# Edits to a minibinder against phosphoglycerate mutase

The target was 2,3-bisphosphoglycerate-dependent phosphoglycerate mutase from Pseudomonadota.

Target sequence: MTGPSQDEEPAKLGNVLVLVRHGESEWNRLNRFTGWKDVDLTEEGIFEAHRAGAMLEEEGCRFESAYTSTLKRARHTLHIILGEIEQEELPIVTDAALNERDYGELMGINKEDARKRWGDHQVNLWQRSYDIAPPGGESLKDTAARVLPFFEKRIAPELRAGKNVLVVAHGNSLRALIMQLDRLTPEEVMAVELGTGRPLIYRLNADGTVAEKRDIAA

Starting binder sequence: MSEEKKKISKEFQDELYEIAYKAHKRIIKESKEKGISDEEMKKYLKALYKAIRDIRRAFRRLLAQ

Modelled complex:
Amino acid sequence: MTGPSQDEEPAKLGNVLVLVRHGESEWNRLNRFTGWKDVDLTEEGIFEAHRAGAMLEEEGCRFESAYTSTLKRARHTLHIILGEIEQEELPIVTDAALNERDYGELMGINKEDARKRWGDHQVNLWQRSYDIAPPGGESLKDTAARVLPFFEKRIAPELRAGKNVLVVAHGNSLRALIMQLDRLTPEEVMAVELGTGRPLIYRLNADGTVAEKRDIAA
Amino acid sequence: MSEEKKKISKEFQDELYEIAYKAHKRIIKESKEKGISDEEMKKYLKALYKAIRDIRRAFRRLLAQ
């Protein structure tokens, strides 16, 4: 929107990055490893997306662009949020770089069934290790290797130009961003918990470092 | 907005979205019982959230006075 961008009402905006994990999906509800399987939101996930949009409006958040994955649950969440904040015309970039961690052979398997099949220790290694991938899939390190270059090439320049950017993506793909923004070690990032539909707001310095971080749903 | 008004606004939004959640679940329950298609059910949910958004914004205007 080119209108009143210098309007006093949105004076607190500028250099803001908002991260939102998509709302609850069908396979989150079933406790299944999801990855790239293109399941959609549950009714709870739809509610969560509407709630997230309402929270962002209350904070006065307005964006110049939005980024999301190719997966339905993330795109659906983003469209709901944009409807709630009345920015349906916002430029959206959809890119597979922001897709969830690929869970390979674990995809579709209920997490308790996986523990019965491979043992607790092996499943813990896959879920809780930064650099151990399930067969045919990605570790968090592998996910970060695609997310972080995309962020630096496509998103960070907009933030440095003073634009506000919304990113709706997934638990592990967002952990990759959070690891860099918060300067977390591999051990620290694996402990990060992201609730579905809960916005995380970063205000950035001109050099891209974090000036302030807020979890507005807390 | 003052800190007091921010608190009141957040409390109202929490209350409003508890109501929205109950209505959302009721619409889904009634739609399934009546055999309403997913597409048609989405129209009812869209109407719900439009109404909730209108109420949220009306309260914000009231609080800003």
């Amino acid at each position: 929107m080119t209108g009143p961008s210098q309007d006093e009402e949105p004076a607190k905006l500028g250099n803001v990055l908002v991260l939102v994990r998509h709302g609850e999906s069908e396979w989150n509800r079933l406790n299944r490893f999801t990855g790239w399987k293109d399941v959609d939101l549950t009714e709870e996930g739809i509610f969560e997306a509407h709630r997230a949009g309402a929270m962002l409006e209350e904070e006065g958040c307005r964006f110049e662009s939005a980024y999301t994955s190719t997966l339905k649950r993330a795109r659906h969440t983003l469209h709901i949020i944009l409807g709630e904040i009345e920015q349906e015309e916002l430029p959206i970039v959809t890119d597979a770089a922001l897709n969830e961690r690929d869970y390979g052979e674990l995809m579709g398997i209920n997490k308790e069934d996986a523990r019965k099949r491979w043992g607790d220790h092996q499943v813990n290694l896959w879920q809780r290790s930064y650099d151990i991938a399930p067969p045919g899939g990605e570790s968090l390190k592998d996910t970060a290797a695609r997310v972080l270059p995309f962020f630096e090439k496509r998103i960070a320049p907009e933030l440095r130009a003073g634009k506000n950017v919304l990113v709706v993506a997934h638990g592990n793909s967002l952990r990759a961003l959070i690891m860099q923004l918060d300067r977390l070690t591999p051990e620290e990032v694996m402990a990060v918990e992201l609730g579905t539909g809960r916005p995380l707001i970063y205000r950035l310095n001109a050099d891209g470092t974090v000036a302030e971080k807020r979890d507005i749903a807390a | 907005m003052s800190e007091e008004k921010k608190k009141i606004s957040k409390e109202f939004q929490d209350e409003l979205y508890e109501i929205a959640y109950k209505a959302h679940k009721r619409i889904i329950k009634e739609s399934k019982e009546k055999g309403i298609s997913d597409e048609e059910m989405k129209k009812y949910l869209k109407a719900l959230y439009k109404a909730i958004r209108d109420i949220r914004r009306a309260f914000r205007r009231l609080l800003a006075q």

Every structure and binding outcome here is a prediction from a modeled interface, not a measurement.

1. A20E placed an acid in the binder's first helix, where Ala20 had only grazed target Phe47. The design ranked far worse, and the starting binder remained the incumbent. Glu20 lay against Phe47, but the binder shifted and its Asp14 lost a salt bridge to target Arg51. A carboxylate probably suited this aromatic surface poorly.

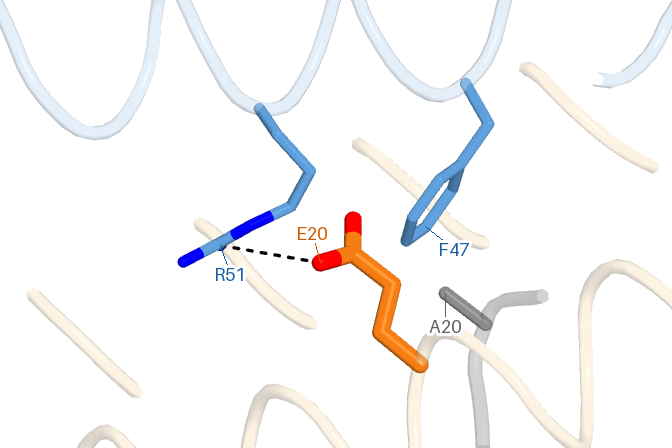
A20E, with the old side chain gray, the new one orange, and target Phe47 and Arg51 blue. These views use one predicted model apiece and draw its polar contacts as dashes; some don't hold up in repeat predictions, and the text doesn't count them.

2. R53L/R60H replaced two second-helix arginines: Arg53 had rested against target Glu84, and Arg60 had brushed target Glu57 and Glu58. The predicted effect was strongly negative. In a shifted pose, Leu53 met target Glu86 and His60 hydrogen-bonded to Glu58, while binder Ser9 lost its bond there. Removing positive charge beside so many acids was a likely cost.

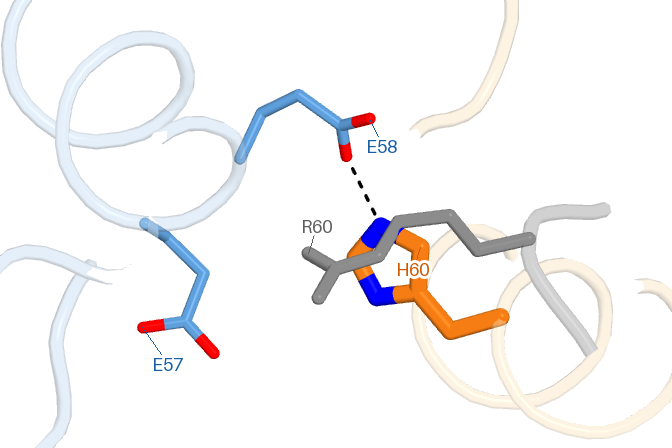
R60H beside target Glu57 and Glu58.

3. R56I removed an arginine that had touched target Ala54, formed salt bridges with Glu57 and Glu84, and bonded to the Glu84 backbone. It was predicted to diminish binding greatly. Ile56 scarcely reached target Glu58, suggesting that the position needed arginine's length and charge.

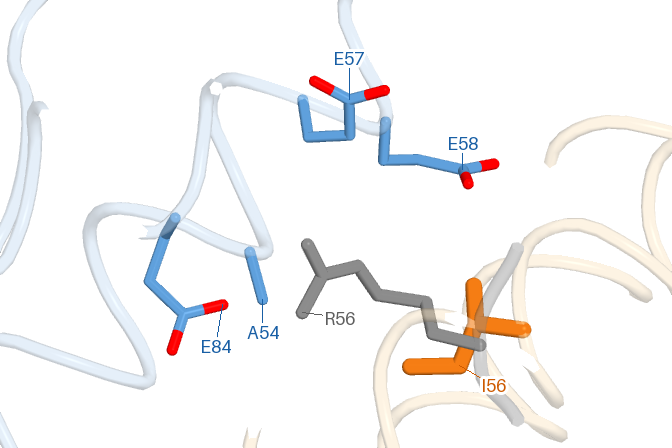
R56I with target Ala54, Glu57, Glu58 and Glu84.

4. Y21T shortened a side chain that had hydrogen-bonded to target Glu44 and lain against both Glu44 and Phe47. It ranked far worse. Thr21 kept only a glancing contact with Phe47. Threonine also carries a hydroxyl, but apparently could replace neither tyrosine's reach nor its aromatic face.

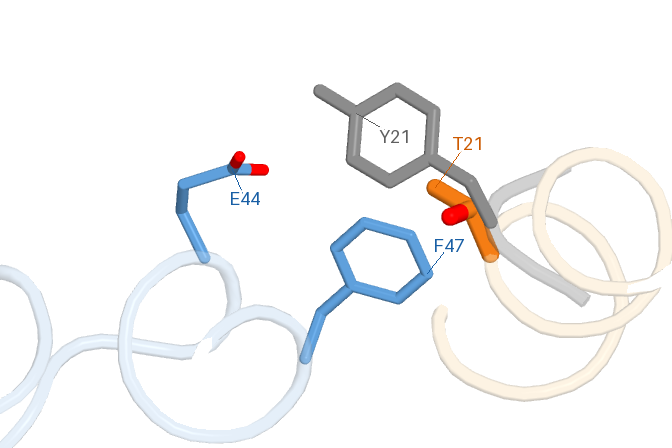
Y21T beside target Glu44 and Phe47.

5. S9P/Q13G changed Ser9, which had hydrogen-bonded to target Glu58, and Gln13, which had contacted target Arg51 and Ala54. The predicted effect was negative. Neither new residue held a contact, and the binder shifted, bringing its Lys7 to target Glu58 and Glu59. Proline and glycine both tend to destabilize helices, which may have compounded the loss.

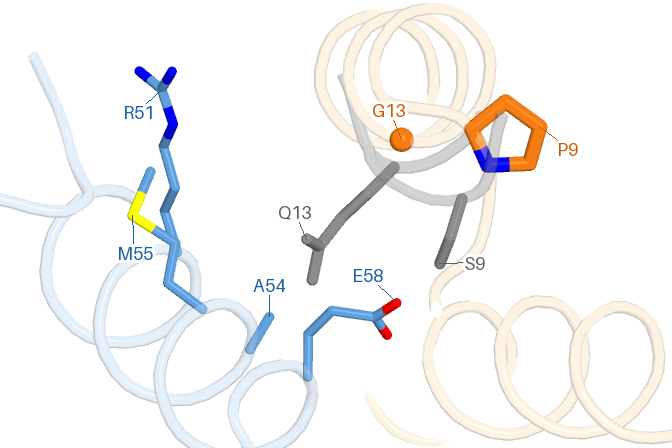
S9P/Q13G with target Arg51, Ala54, Met55 and Glu58.

6. R57N exchanged an arginine that had formed salt bridges with target Glu57 and Glu86 and bonded to the Glu84 backbone. The design ranked about the same, and the incumbent stayed. Asn57 hydrogen-bonded to Glu86. New bonds from binder Gln13 to target Glu58 and binder Tyr17 to target Glu84 may have offset the missing bridges.

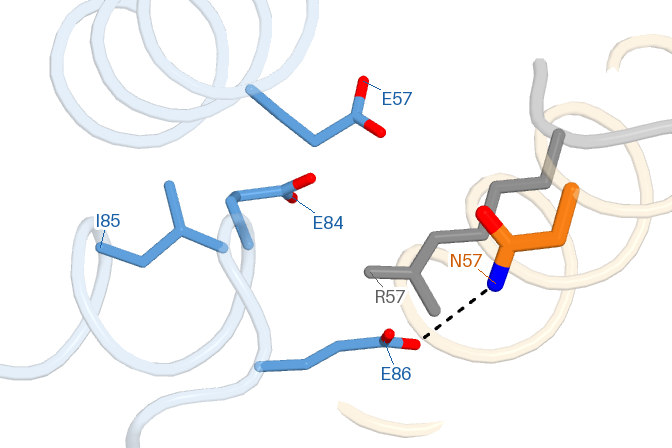
R57N with target Glu57, Glu84, Ile85 and Glu86.

7. I28Q/R57I altered Ile28, which had leaned on target Glu43, and Arg57, the partner of target Glu57, Glu84 and Glu86. The pair was predicted to diminish binding sharply. Gln28 still met Glu43, but Ile57 only skimmed Glu86, and binder Ser9 and Gln13 lost their contacts. Isoleucine's inability to bond with the acids may have mattered, though neither edit was tested alone.

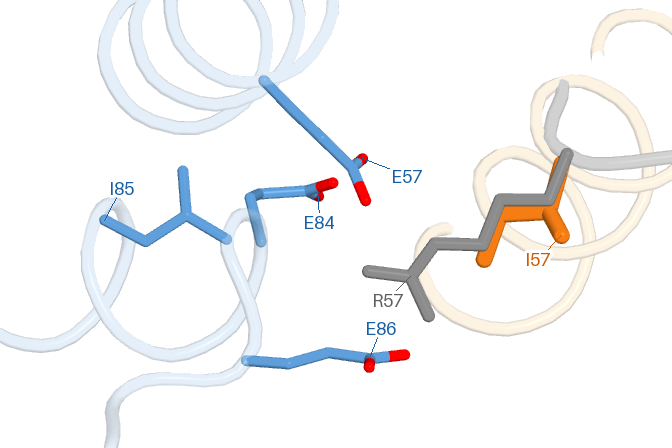
R57I with target Glu57, Glu84, Ile85 and Glu86.

8. I28K/R60Y replaced Ile28, against target Glu43, and Arg60, loosely beside target Glu57 and Glu58. The result ranked far worse. Lys28 gained a salt bridge to Glu43 and Tyr60 rested on Glu58, but binder His24 lost its hold on the Glu43 backbone and target Phe47. Those losses, or the missing charge at position 60, perhaps outweighed the new bridge.

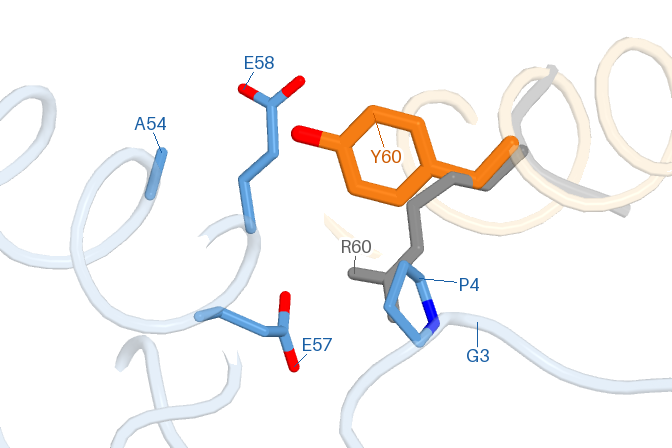
R60Y with target Ala54, Glu57 and Glu58.

9. R53T/R60L removed Arg53 from target Glu84 and Arg60 from the edge of target Glu57 and Glu58. The predicted effect was strongly negative. Thr53 hydrogen-bonded to Glu84, while Leu60 found no lasting partner. As in trial 2, this acidic region seemed to favor positive charge, although the two arginines' contributions could not be separated.

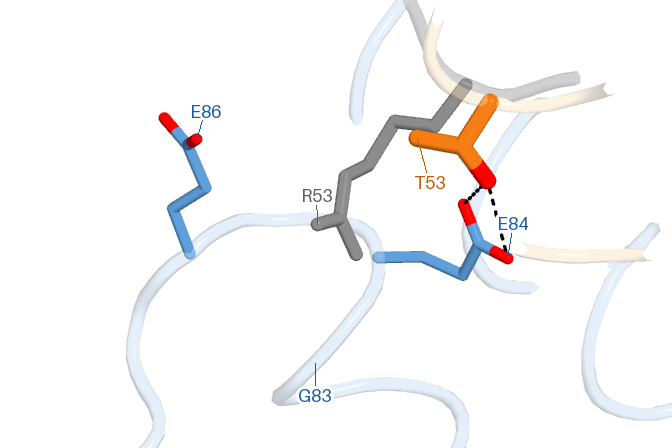
R53T with target Gly83, Glu84 and Glu86.

10. Y17F/K46Q took the hydroxyl from Tyr17, which had covered target Phe47, Arg51 and Ala54, and replaced Lys46, which had no stable contact. The pair was predicted to boost binding and became the incumbent. Phe17 kept those partners and added target His50, while Gln46 stayed unengaged and binder Asp14 lost its bridge to Arg51. A fully nonpolar ring may have fitted better, but a contribution from K46Q could not be excluded.

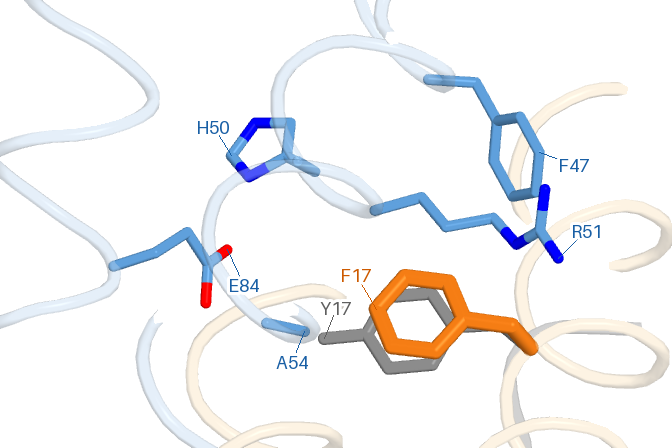
Y17F with target Phe47, His50, Arg51, Ala54 and Glu84.

11. S9F/R57S changed Ser9, bonded to target Glu58, and Arg57, bridged to target Glu57 and Glu86. It ranked far worse than the new incumbent. Phe9 lay against Glu58 without a hydrogen bond, and Ser57 held no contact. Giving up polar interactions at both positions was the likely cause.

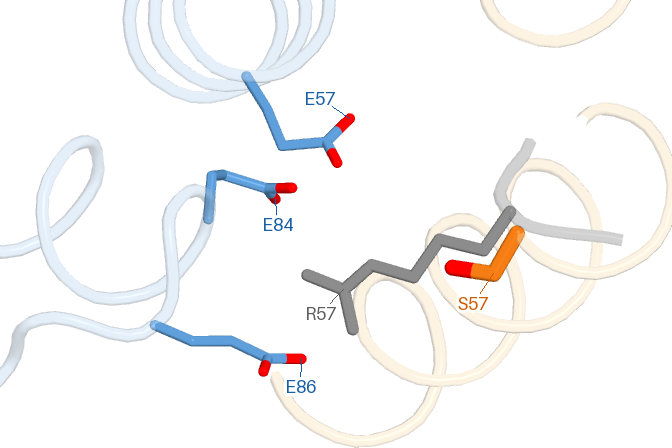
R57S with target Glu57, Glu84 and Glu86.

12. D14K reversed the charge of Asp14, which by then had no regular partner on the target. The predicted effect was neutral, and the edit was not kept. Lys14 was equally unengaged, which probably explained the tolerance. New contacts from binder Lys10 to target Glu58 and Glu59 brought no evident advantage.

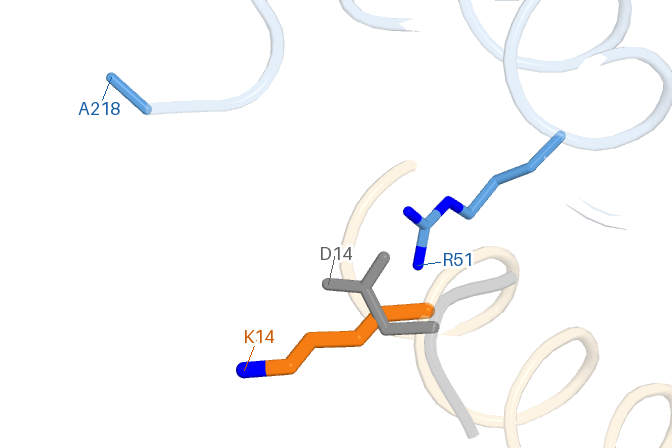
D14K with target Arg51 and Ala218.

13. H24L replaced a histidine that had bonded to the backbone of target Glu43 and touched Ile46 and Phe47. The predicted effect was positive, making this the incumbent. Leu24 contacted only Phe47, but binder Ala20 now settled against that ring, and binder Tyr49 reached Ile46 and bonded to the Phe47 backbone. Closer nonpolar packing apparently repaid the lost hydrogen bond.

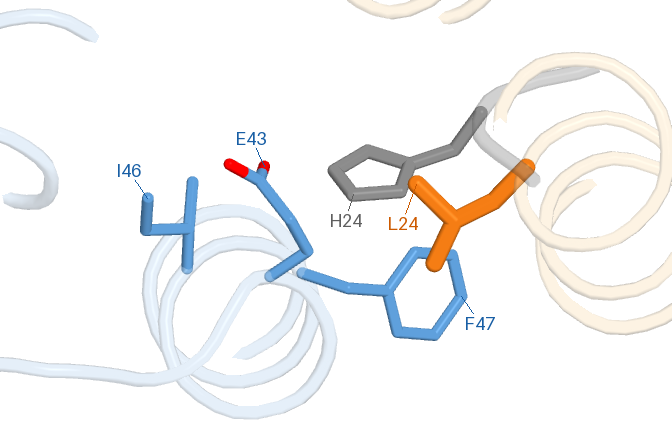
H24L with target Glu43, Ile46 and Phe47.

14. K10R/L24H changed Lys10, which had grazed target Glu58, and restored histidine where Leu24 had met target Phe47. The design ranked worse. His24 regained its former contacts, the gains at binder Ala20 and Tyr49 disappeared, and Arg10 sat near target Arg214. Undoing trial 13 was probably costly, and repulsion between the arginines may have added to it.

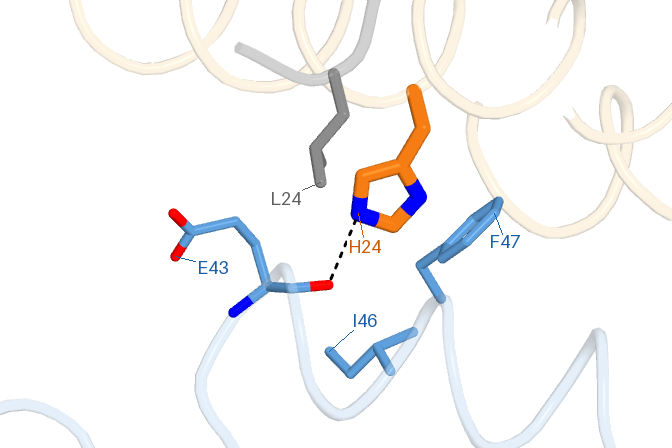
L24H with target Glu43, Ile46 and Phe47.

15. R57H put a histidine where Arg57 had engaged target Glu57, Glu86 and the Glu84 backbone. It was predicted to diminish binding greatly. His57 bonded to Glu57 and touched Glu86, but the pose moved. Binder Phe17 left target Phe47, and binder Asp14 and Lys32 approached like charges on target Glu58 and Arg29, respectively. Since asparagine had been tolerated here, this displacement seemed a better explanation than lost charge alone.

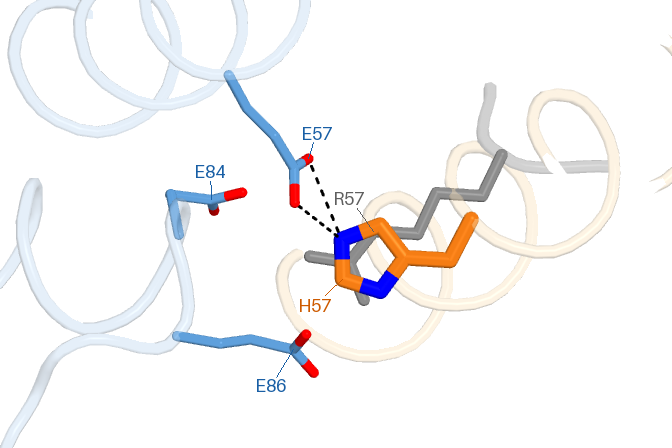
R57H with target Glu57, Glu84 and Glu86.

16. F17W/R57H enlarged the ring lying on target Phe47, His50, Arg51 and Ala54, and again replaced the bridging Arg57. It ranked about level with the incumbent, which was retained. Trp17 kept the ring's partners, His57 bonded to target Glu57, and binder Arg53 took up a bridge to target Glu86 and a bond to the Glu84 backbone. Set against trial 15, tryptophan appeared to compensate for histidine, perhaps by steadying the pose.

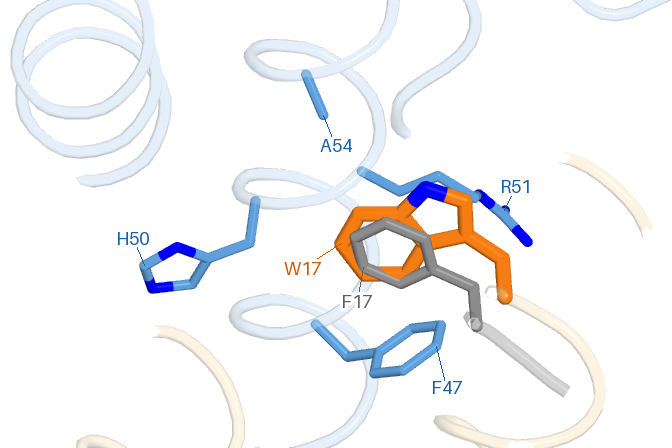
F17W with target Phe47, His50, Arg51 and Ala54.

17. F17D/Q46M replaced Phe17, spanning target Phe47, His50, Arg51 and Ala54, and Gln46, which had brushed His50. The predicted effect was negative. Asp17 retained only Arg51, and Met46 remained marginal. Loss of the broad aromatic contact was the likelier cause.

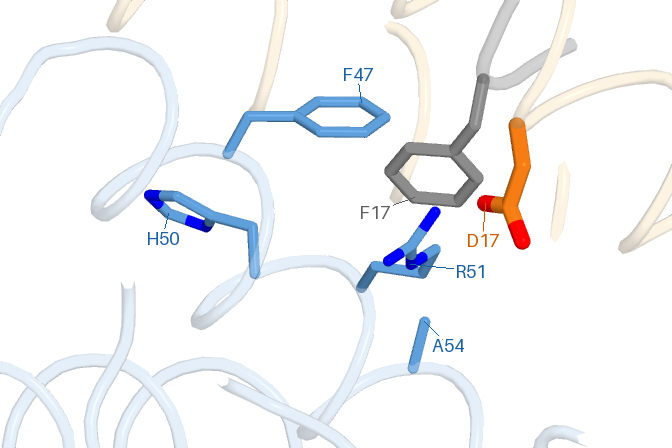
F17D with target Phe47, His50, Arg51 and Ala54.

The best design was the incumbent from trial 13, carrying Y17F/H24L/K46Q. It ranked far better than the start, and its interface was predicted with confidence.

Final binder sequence: MSEEKKKISKEFQDELFEIAYKALKRIIKESKEKGISDEEMKKYLQALYKAIRDIRRAFRRLLAQ

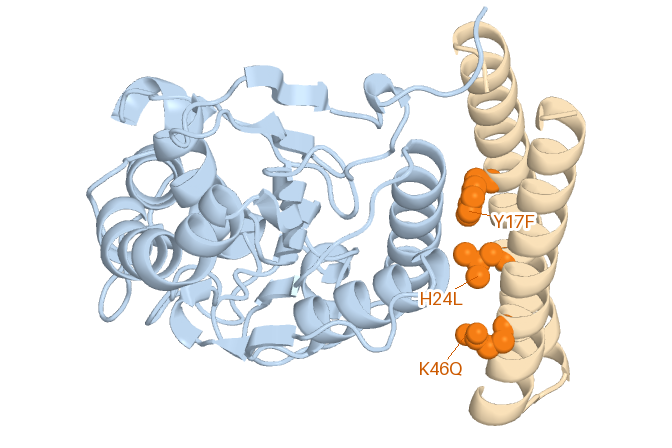
The final complex, with the target pale blue, the binder pale orange, and side chains that differ from the start as orange spheres.

The predictions favored a binder that surrounded target Phe47 with nonpolar and aromatic side chains. On the binder, that meant a ring at 17, a small alanine at 20, leucine at 24, and tyrosine at 21, which also reached target Glu44. Binder Tyr49 completed the cluster, though it was never varied.

Against target Glu57, Glu58, Glu84 and Glu86, the predictions favored long, positive side chains. The evidence was clearest for binder Arg56, while Arg53 and Arg60 were supported only by paired edits. Position 57 accepted asparagine, or histidine alongside Trp17, but neither surpassed arginine. Binder Ser9, Gln13 and Ile28 were also retained, although each was changed only in combination.

The changes to avoid in the binder, by these predictions, were acids near target Phe47, shortened aromatic residues, helix-breaking residues along the contact face, and nonpolar replacements for the arginines facing the target's glutamates.